# Binding a strand edge and a hydrophobic patch on BnaC04g06150D

An exposed β-strand edge offers backbone hydrogen bonds that demand precise geometry. A patch of leucine and isoleucine calls for nonpolar surface of matching shape. The site considered here, on the Brassicaceae protein BnaC04g06150D, places the two side by side with charged residues around them, and a 63-residue minibinder has to accommodate all of this in one fold.

All structures here are computed, and every statement about binding rests on a predicted interface score, not a measurement.

Target sequence: MSSLVELVLSNNHLEGDLTGIKWRNLKNLVLLDLSNTRLKGEIPWSILELKKLRFLGLSNNSLGGKLFPQMETEMPCLNALYVNGNSISGELEFSKKFYERMGRRLGVWGNPSLCYNGDEIKNLRDHAPFGVNQCKRMKAVTLA

Starting binder: PIKLTPETIAKMTLAELIESILEHIAEAGKPETYKARAAAIDTLLEEFRGLGILARVEVEDND

The two are predicted to dock like this:
Amino acid sequence: MSSLVELVLSNNHLEGDLTGIKWRNLKNLVLLDLSNTRLKGEIPWSILELKKLRFLGLSNNSLGGKLFPQMETEMPCLNALYVNGNSISGELEFSKKFYERMGRRLGVWGNPSLCYNGDEIKNLRDHAPFGVNQCKRMKAVTLA
Amino acid sequence: PIKLTPETIAKMTLAELIESILEHIAEAGKPETYKARAAAIDTLLEEFRGLGILARVEVEDND
Repeated sequence: MSSLVELVLSNNHLEGDLTGIKWRNLKNLVLLDLSNTRLKGEIPWSILELKKLRFLGLSNNSLGGKLFPQMETEMPCLNALYVNGNSISGELEFSKKFYERMGRRLGVWGNPSLCYNGDEIKNLRDHAPFGVNQCKRMKAVTLA
Repeated sequence: PIKLTPETIAKMTLAELIESILEHIAEAGKPETYKARAAAIDTLLEEFRGLGILARVEVEDND
């Protein structure tokens, strides 16, 4: 069963989480929008099986956990990723090229515990993810 | 496929709802053509509207 290419269920009172979905049965999916559906839990690793996905909308839910840097490498068609307005945490680990390509189609704002690492890119400001602070770095303290 | 009613949907997880959508599409499209799959979607979306669920579903047009 693999004919489904677009699924929009946004703005419904569905609740639940993303566990248990057999993502391999949705391998032809190009667009998935579950924004504003009161989802909980984390984005499962198996989301990476959606190799044809161009648009992933998960905005305005109660999702936690981390984004996978493998979304950049394992989801080559991904052109828009919206996880804004959740509880995603940790450090964004995407390459500078990914930030440049995605621009404002990388929606990561409204996740209070999320940060980006800008160590490699001094002028990342034009390409930095909107609405996310740079990670606070821990300096090694060497005592003689 | 499970009949979609307010009572059954209230007890479904998101995963079960997605699987039910896939089952409805598969049942309508045997043998599977784009036209048959599109008609199944129209029927399913009308059921969703009657239950107060707004959805958009598209299937491959590669027949």

In the starting model, L14, A15, L17, I18 and L22 of the binder's second helix cover a patch that includes target L4, L7, L14, I21, L26 and L39. The binder's strand and the loop after it, through R56, E58 and E60, pair with the target backbone from V8 to S3. Each candidate makes replacements in the working design, the best binder so far.

## Candidate 1: L54→K + E58→I

Both positions lie in the binder's strand. L54 makes a backbone hydrogen bond to target N12, while E58 pairs with the backbone of target V5 and E6 and rests against E6.

Predicted binding is improved, and both replacements enter the working design. The contacts stay the same, so they do not explain the gain. Removing a negative charge beside target E6 may help in this pose, but neither replacement is tested alone.

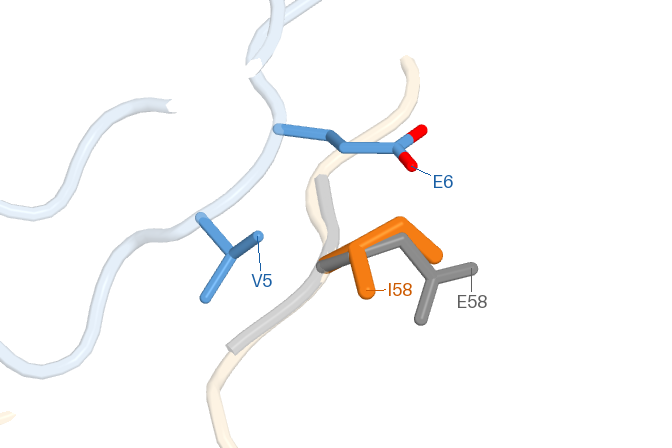
E58→I beside target V5 and E6, with the old side chain gray, the new one orange and target residues blue. The close-ups each come from a single predicted structure, whose polar contacts are dashed; the text goes by what most predictions agree on, which may be fewer bonds.

## Candidate 2: I53→R + R56→L

Loop residue I53 only grazes target N12. In the strand, R56 forms a salt bridge with target E6 and meets V8 through both backbone pairing and packing.

The candidate is far inferior by the score and is dropped. The model cannot place it reliably, leaving no new contacts to interpret. The added charge, the missing salt bridge or their combination could be responsible.

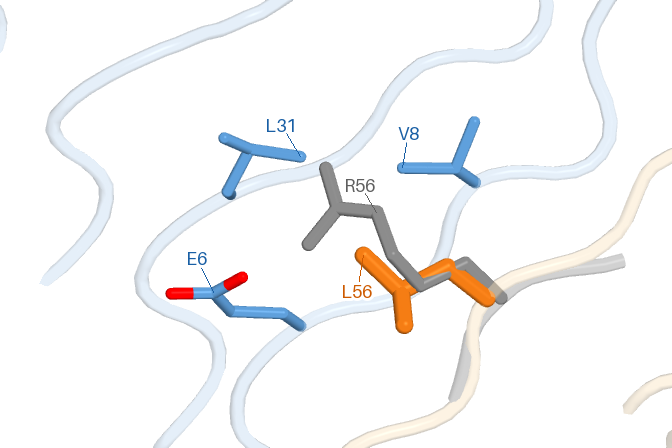
R56→L with target E6, V8 and L31.

## Candidate 3: E46→A + R49→K

E46 and R49 belong to the binder's third helix, and neither has a lasting contact with the target.

Predicted binding is essentially unchanged, so the working design stands. The new side chains also stay out of the interface, which probably explains the indifference, although binder R37 now leans against target S3.

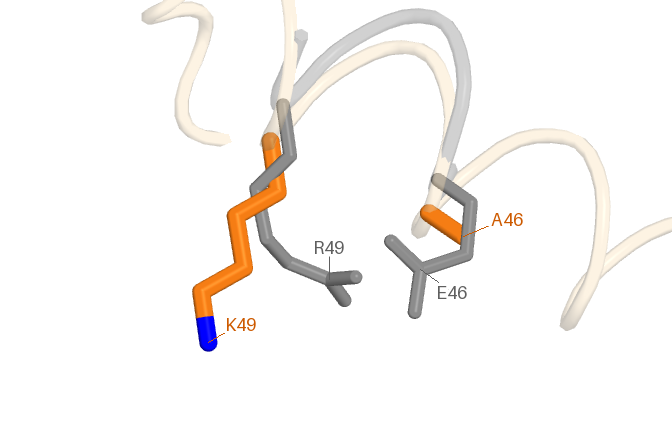
E46→A + R49→K, with no target residue near enough to draw.

## Candidate 4: E19→W + R56→P

E19, on the second helix, lies at the fringe of target K22 and N25. R56 holds the salt bridge to target E6 and the backbone pairing with V8.

Predicted binding is sharply reduced, and the pair is discarded. No dependable pose emerges. Proline lacks an amide hydrogen and plausibly disrupts the strand pairing, though the bulky tryptophan may contribute too.

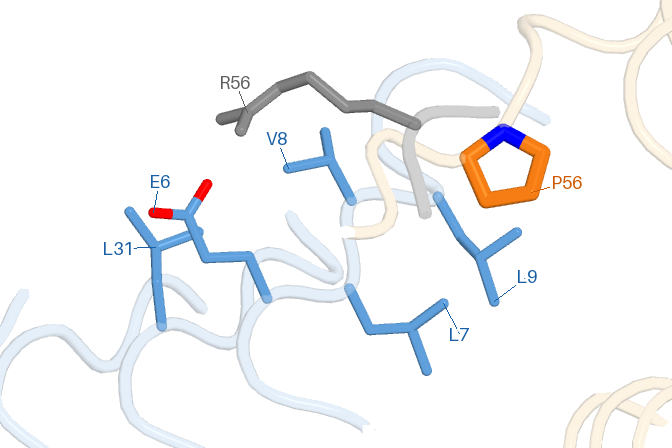
R56→P with target E6, L7, V8, L9 and L31.

## Candidate 5: I21→M + V59→L

Binder I21, on the second helix, just reaches target L7. V59, in the loop after the strand, sits against target S3 and L4.

The score is about level, and neither replacement is kept. M21 makes fuller contact with target L7, while L59 keeps L4 but loses S3. A small gain may offset a small loss, or both may matter little.

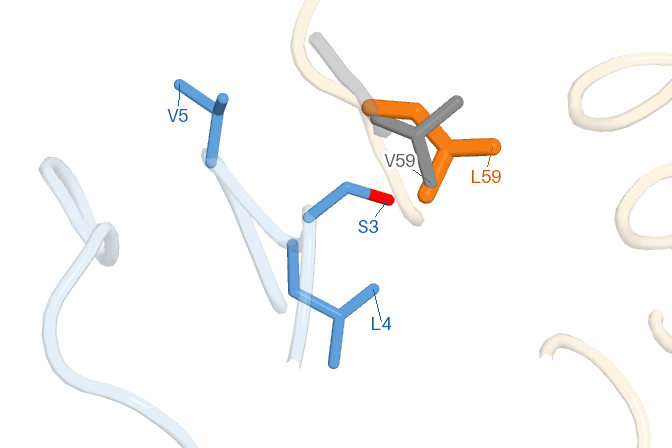
V59→L with target S3, L4 and V5.

## Candidate 6: R56→D + E60→R

Two charges are reversed. R56 is the partner of target E6, and loop residue E60 pairs with the backbone of target S3 while touching S3 and V5.

This candidate is inferior by the score and is set aside. The backbone bonds survive, but the salt bridge and the contact from position 60 to V5 disappear. Repulsion is a reasonable inference at either site, since D56 shares the charge of target E6 and R60 lies near target K52.

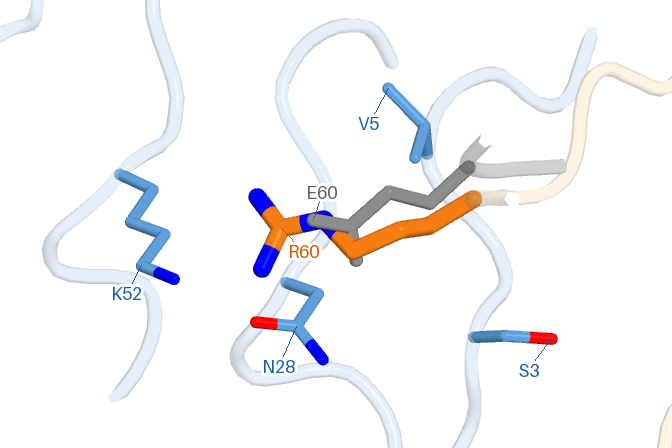
E60→R with target S3, V5, N28 and K52.

## Candidate 7: K54→Q + R56→L

The strand gives up two positive charges: K54, with its backbone hydrogen bond to target N12, and R56, which engages target E6 and V8.

Predicted binding holds steady, as does the working design. Q54 retains the N12 bond, and L56 still pairs with and touches V8. The salt bridge therefore looks dispensable here, which shifts suspicion in candidate 2 toward I53→R, alone or in combination.

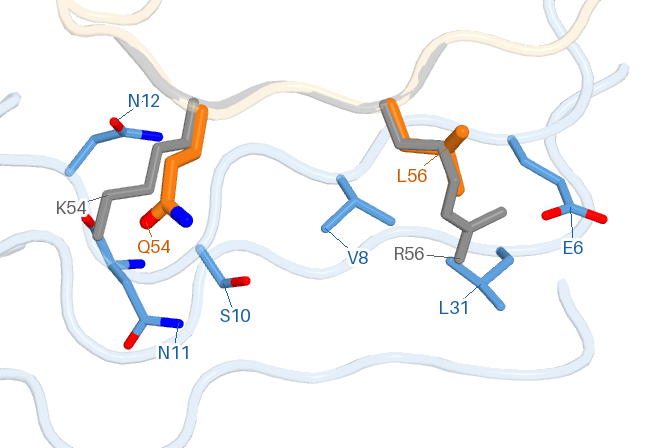
K54→Q + R56→L with target E6, V8, S10, N11, N12 and L31.

## Candidate 8: R56→M + E60→M

Methionine replaces both R56, beside target E6 and V8, and E60, beside target S3 and V5.

By the score the result is roughly a tie, and it is not adopted. Both positions keep their backbone bonds and packing, and M60 also reaches target N28. Again the salt bridge goes without evident cost, suggesting that the main chain does much of the work.

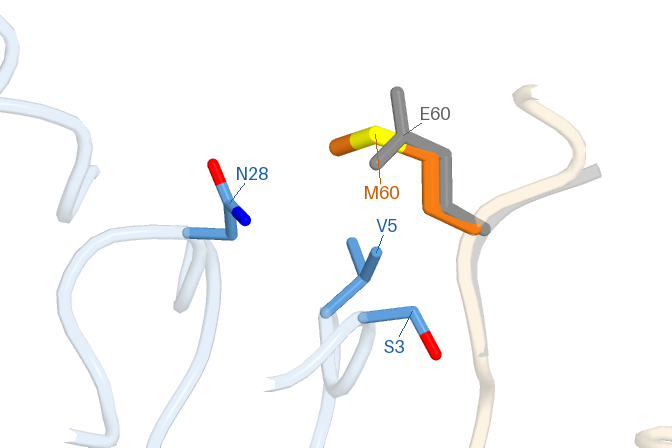
E60→M with target S3, V5 and N28.

## Candidate 9: A15→M + V59→Q

A15, on the second helix, nestles against target G20 and I21. Loop residue V59 contacts target S3 and L4.

Predicted binding is reduced, so neither is retained. M15 keeps the same partners. Q59 hydrogen-bonds to target S3 but leaves L4, which binder V57 now touches. The polar bond may be a poor trade for nonpolar contact, though crowding by methionine cannot be excluded.

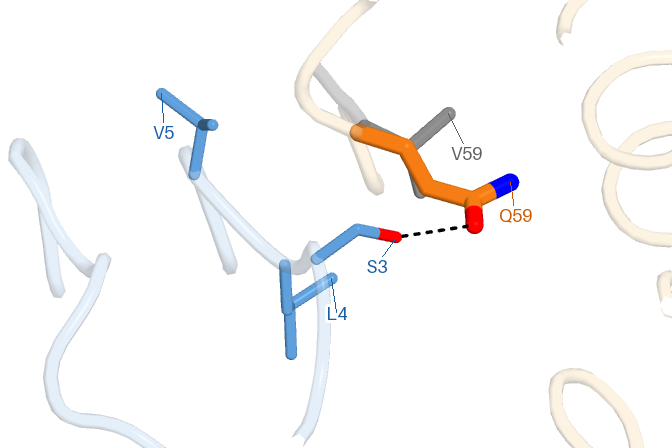
V59→Q with target S3, L4 and V5.

## Candidate 10: I53→T + A55→L

Loop residue I53 brushes target N12, and strand residue A55 has only marginal contact with target V8 and L9.

The pair proves inferior by the score and is rejected. T53 remains peripheral and L55 settles against target L9, while binder E60 loses target V5. The larger side chain may nudge the strand out of position, but its effect is not separated from that of threonine.

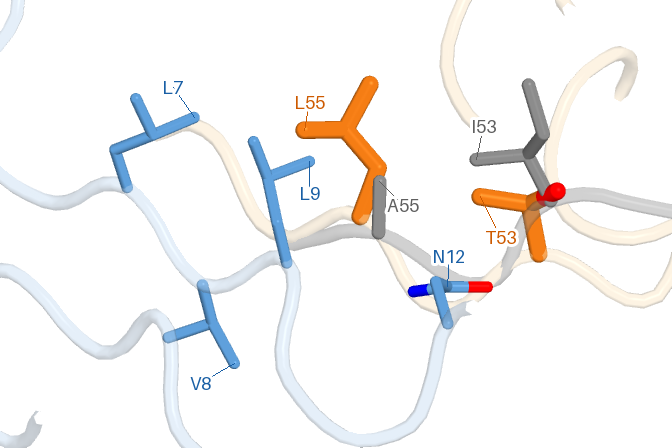
I53→T + A55→L with target L7, V8, L9 and N12.

## Candidate 11: I21→E + I58→N

Two binder isoleucines become polar. I21 lightly touches target L7, and I58 pairs with the backbone of target V5 and E6.

Predicted binding is greatly reduced, and the working design stays. The binder's placement is too uncertain to yield contacts. A charge facing the hydrophobic patch could be costly, as could asparagine's low preference for strands.

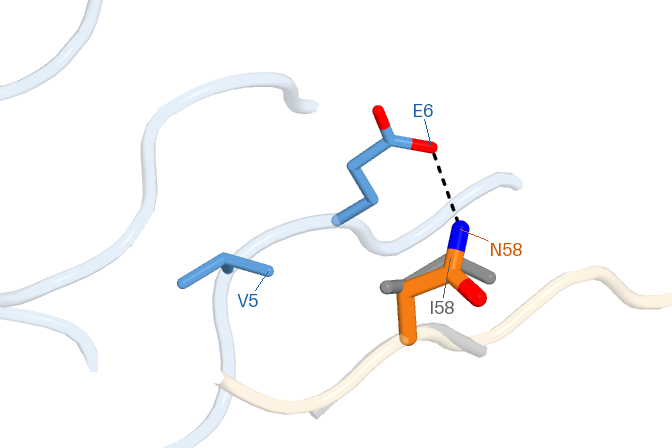
I58→N with target V5 and E6.

## Candidate 12: A15→L + R37→Q

A15 lies against target G20 and I21, while R37, on the third helix, hydrogen-bonds to target S3.

Predicted binding is about the same, and nothing is carried forward. L15 and Q37 preserve those contacts, although binder I18 loses target L26. Position 15 apparently has room for more than alanine, and the S3 bond seems not to need a charge.

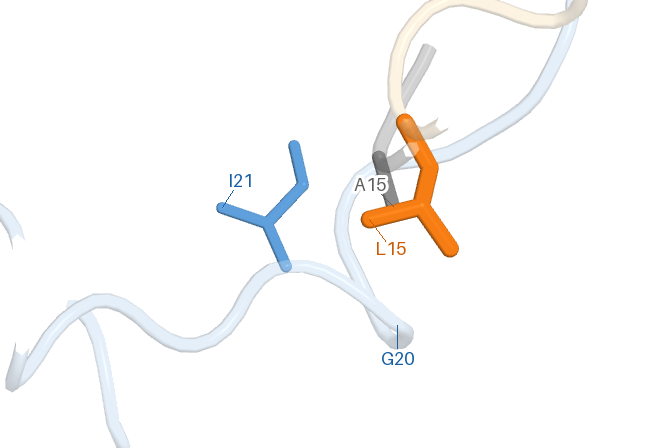
A15→L with target G20 and I21.

## Candidate 13: A15→V + L17→I

Both replacements put β-branched residues in the second helix, where A15 meets target G20 and I21, and L17 meets target L14.

The score scarcely moves, leaving the working design in place. V15 keeps only G20, I17 switches to target L9, and binder V59 loses target S3. The patch seems to accept several nonpolar arrangements about equally.

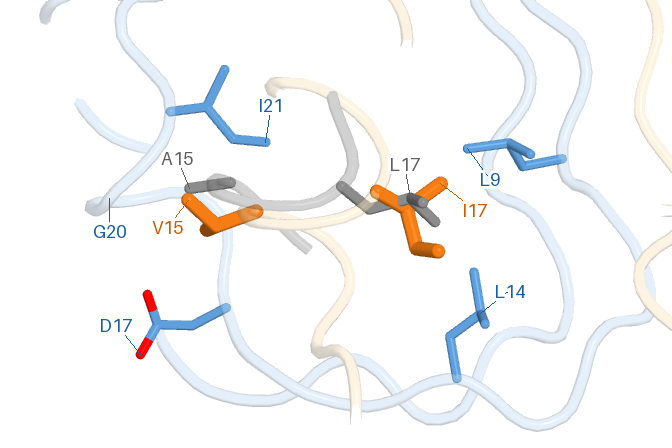
A15→V + L17→I with target L9, L14, D17, G20 and I21.

## Candidate 14: E19→D + S20→N

On the second helix, E19 skims target K22 and N25, and its neighbor S20 has no persistent target contact.

Predicted binding is greatly improved, and both replacements join the working design. D19 forms a salt bridge with target K22, while N20 remains without a partner. Binder I53 gains contact with target N12, but binder L14 and I18 lose target L39 and L7, respectively. The shorter acid plausibly positions its charge better, although N20 may help indirectly.

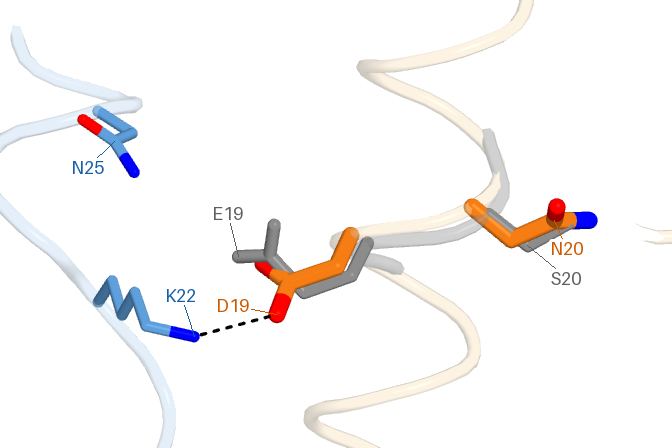
E19→D + S20→N with target K22 and N25.

## Candidate 15: A38→V + K54→L

A38, on the third helix, makes no regular target contact. K54, with its backbone bond to target N12, returns to the original leucine.

Predicted binding is effectively unchanged, so A38 and K54 stay. V38 finds no partner, and L54 keeps the bond. Leucine, lysine and glutamine all support it, as expected of a main-chain interaction.

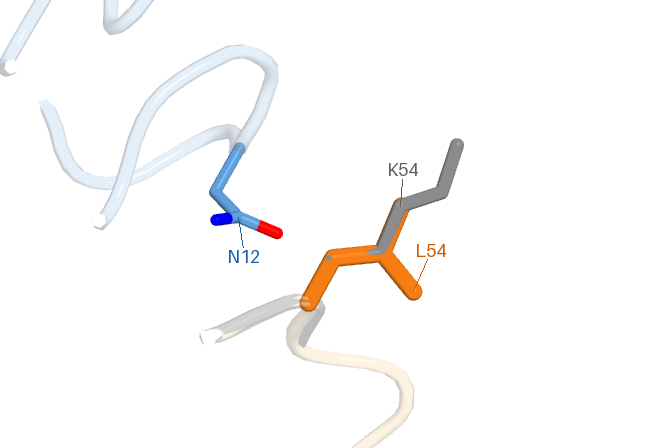
K54→L with target N12.

## Candidate 16: R37→T + E60→Y

Both old residues engage target S3, R37 by a hydrogen bond and E60 by backbone pairing. E60 also lies against target V5.

By the score this candidate is far inferior, and it is discarded. Y60 preserves its position's contacts, but T37 loses the target. Candidate 14's packing changes are undone, and binder L14 adds target L34. Threonine may be too short for a bond that arginine and glutamine both make, or tyrosine may disturb the fit.

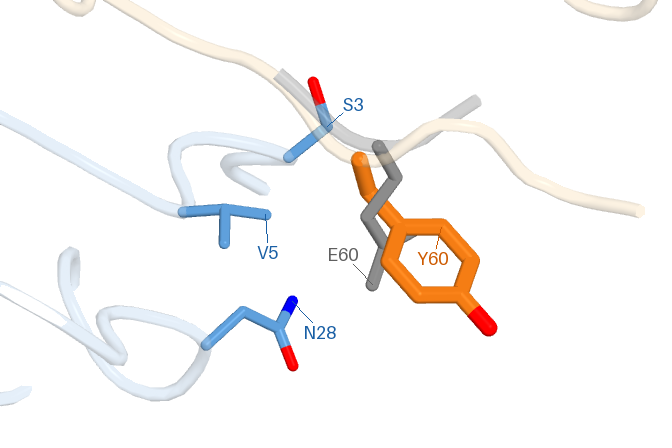
E60→Y with target S3, V5 and N28.

## Candidate 17: G29→A + I58→E

G29, on the second helix, has no stable target contact. I58, paired with target V5 and E6, reverts to glutamate.

The candidate is superior by the score and becomes the working design. A29 only grazes target S2, but the pose shifts and the strand slides by two residues. Binder K54 now pairs with target V8, R56 with V5 and E6, and E58 with S3. Binder G52 takes over the N12 bond, and binder L14 gains target L34 and L39. Glutamate may be acceptable because it no longer sits against E6, though either replacement could drive the shift.

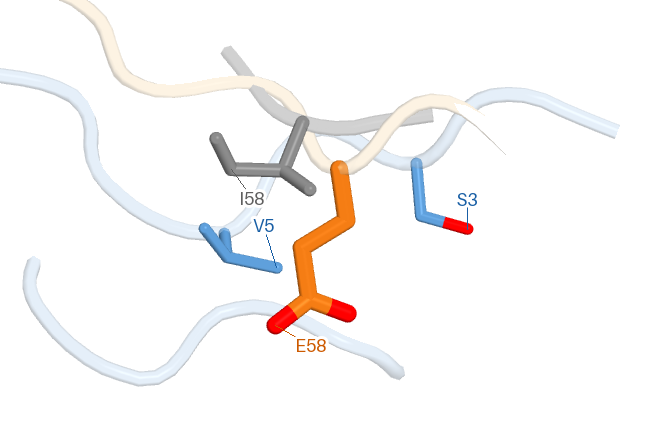
I58→E with target S3 and V5, the old binder laid onto the new pose.

## Candidate 18: I9→R + G52→T

I9, on the first helix, makes glancing contact with target L14. Loop residue G52 supplies the backbone bond to target N12.

Predicted binding is strongly reduced, and neither replacement is kept. T52 retains the bond, while R9 has no consistent partner. Binder D19 and L51 gain packing with target K22 and N12, but binder L17 and I25 lose target L14 and L4, respectively. A new charge near the patch or a stiffer loop may unseat the second helix.

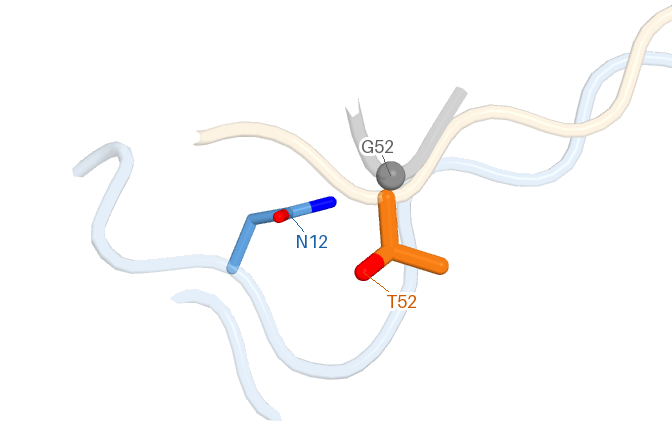
G52→T with target N12.

## What this target asks of a binder

Candidate 17 is the best design, with predicted binding far improved over the start. It carries E19→D + S20→N + G29→A + L54→K, with position 58 back at glutamate.

Final binder: PIKLTPETIAKMTLAELIDNILEHIAEAAKPETYKARAAAIDTLLEEFRGLGIKARVEVEDND

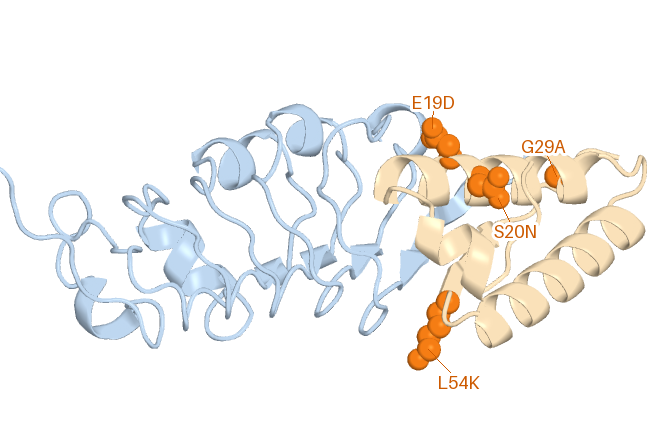
The final complex, with the target pale blue, the binder pale orange and side chains that differ from the start as orange spheres.

The predictions favor a nonpolar helical face, here binder L14, A15, L17, I18, L22 and I25, covering target L4, L9, L14, I21, L26, L34 and L39. Modest aliphatic exchanges at binder positions 15 and 17 are tolerated without benefit. At the rim, the favored arrangement is a short acid, D19, opposite target K22, accompanied by N20.

They also favor continuous backbone pairing, from binder positions 54, 56 and 58 to the target edge between V8 and S3. Binder G52 bonds to target N12 at one end and E60 to target M1 at the other, while nonpolar I53 and V57 cover target L9 and L4. The pairing positions accept varied side chains, though that tolerance is seen before the strand slides. In that earlier pose, a long polar residue at binder position 37 also reaches target S3.

The warnings all come from paired replacements and remain inferences. The predictions disfavor designs with proline or asparagine at the pairing positions tried, like charges near target E6 or K52, or charges in place of binder I9, I21 or I53. Threonine at binder position 37, 52 or 53, glutamine at 59, and extra bulk from leucine at 55 or tyrosine at 60 also call for caution.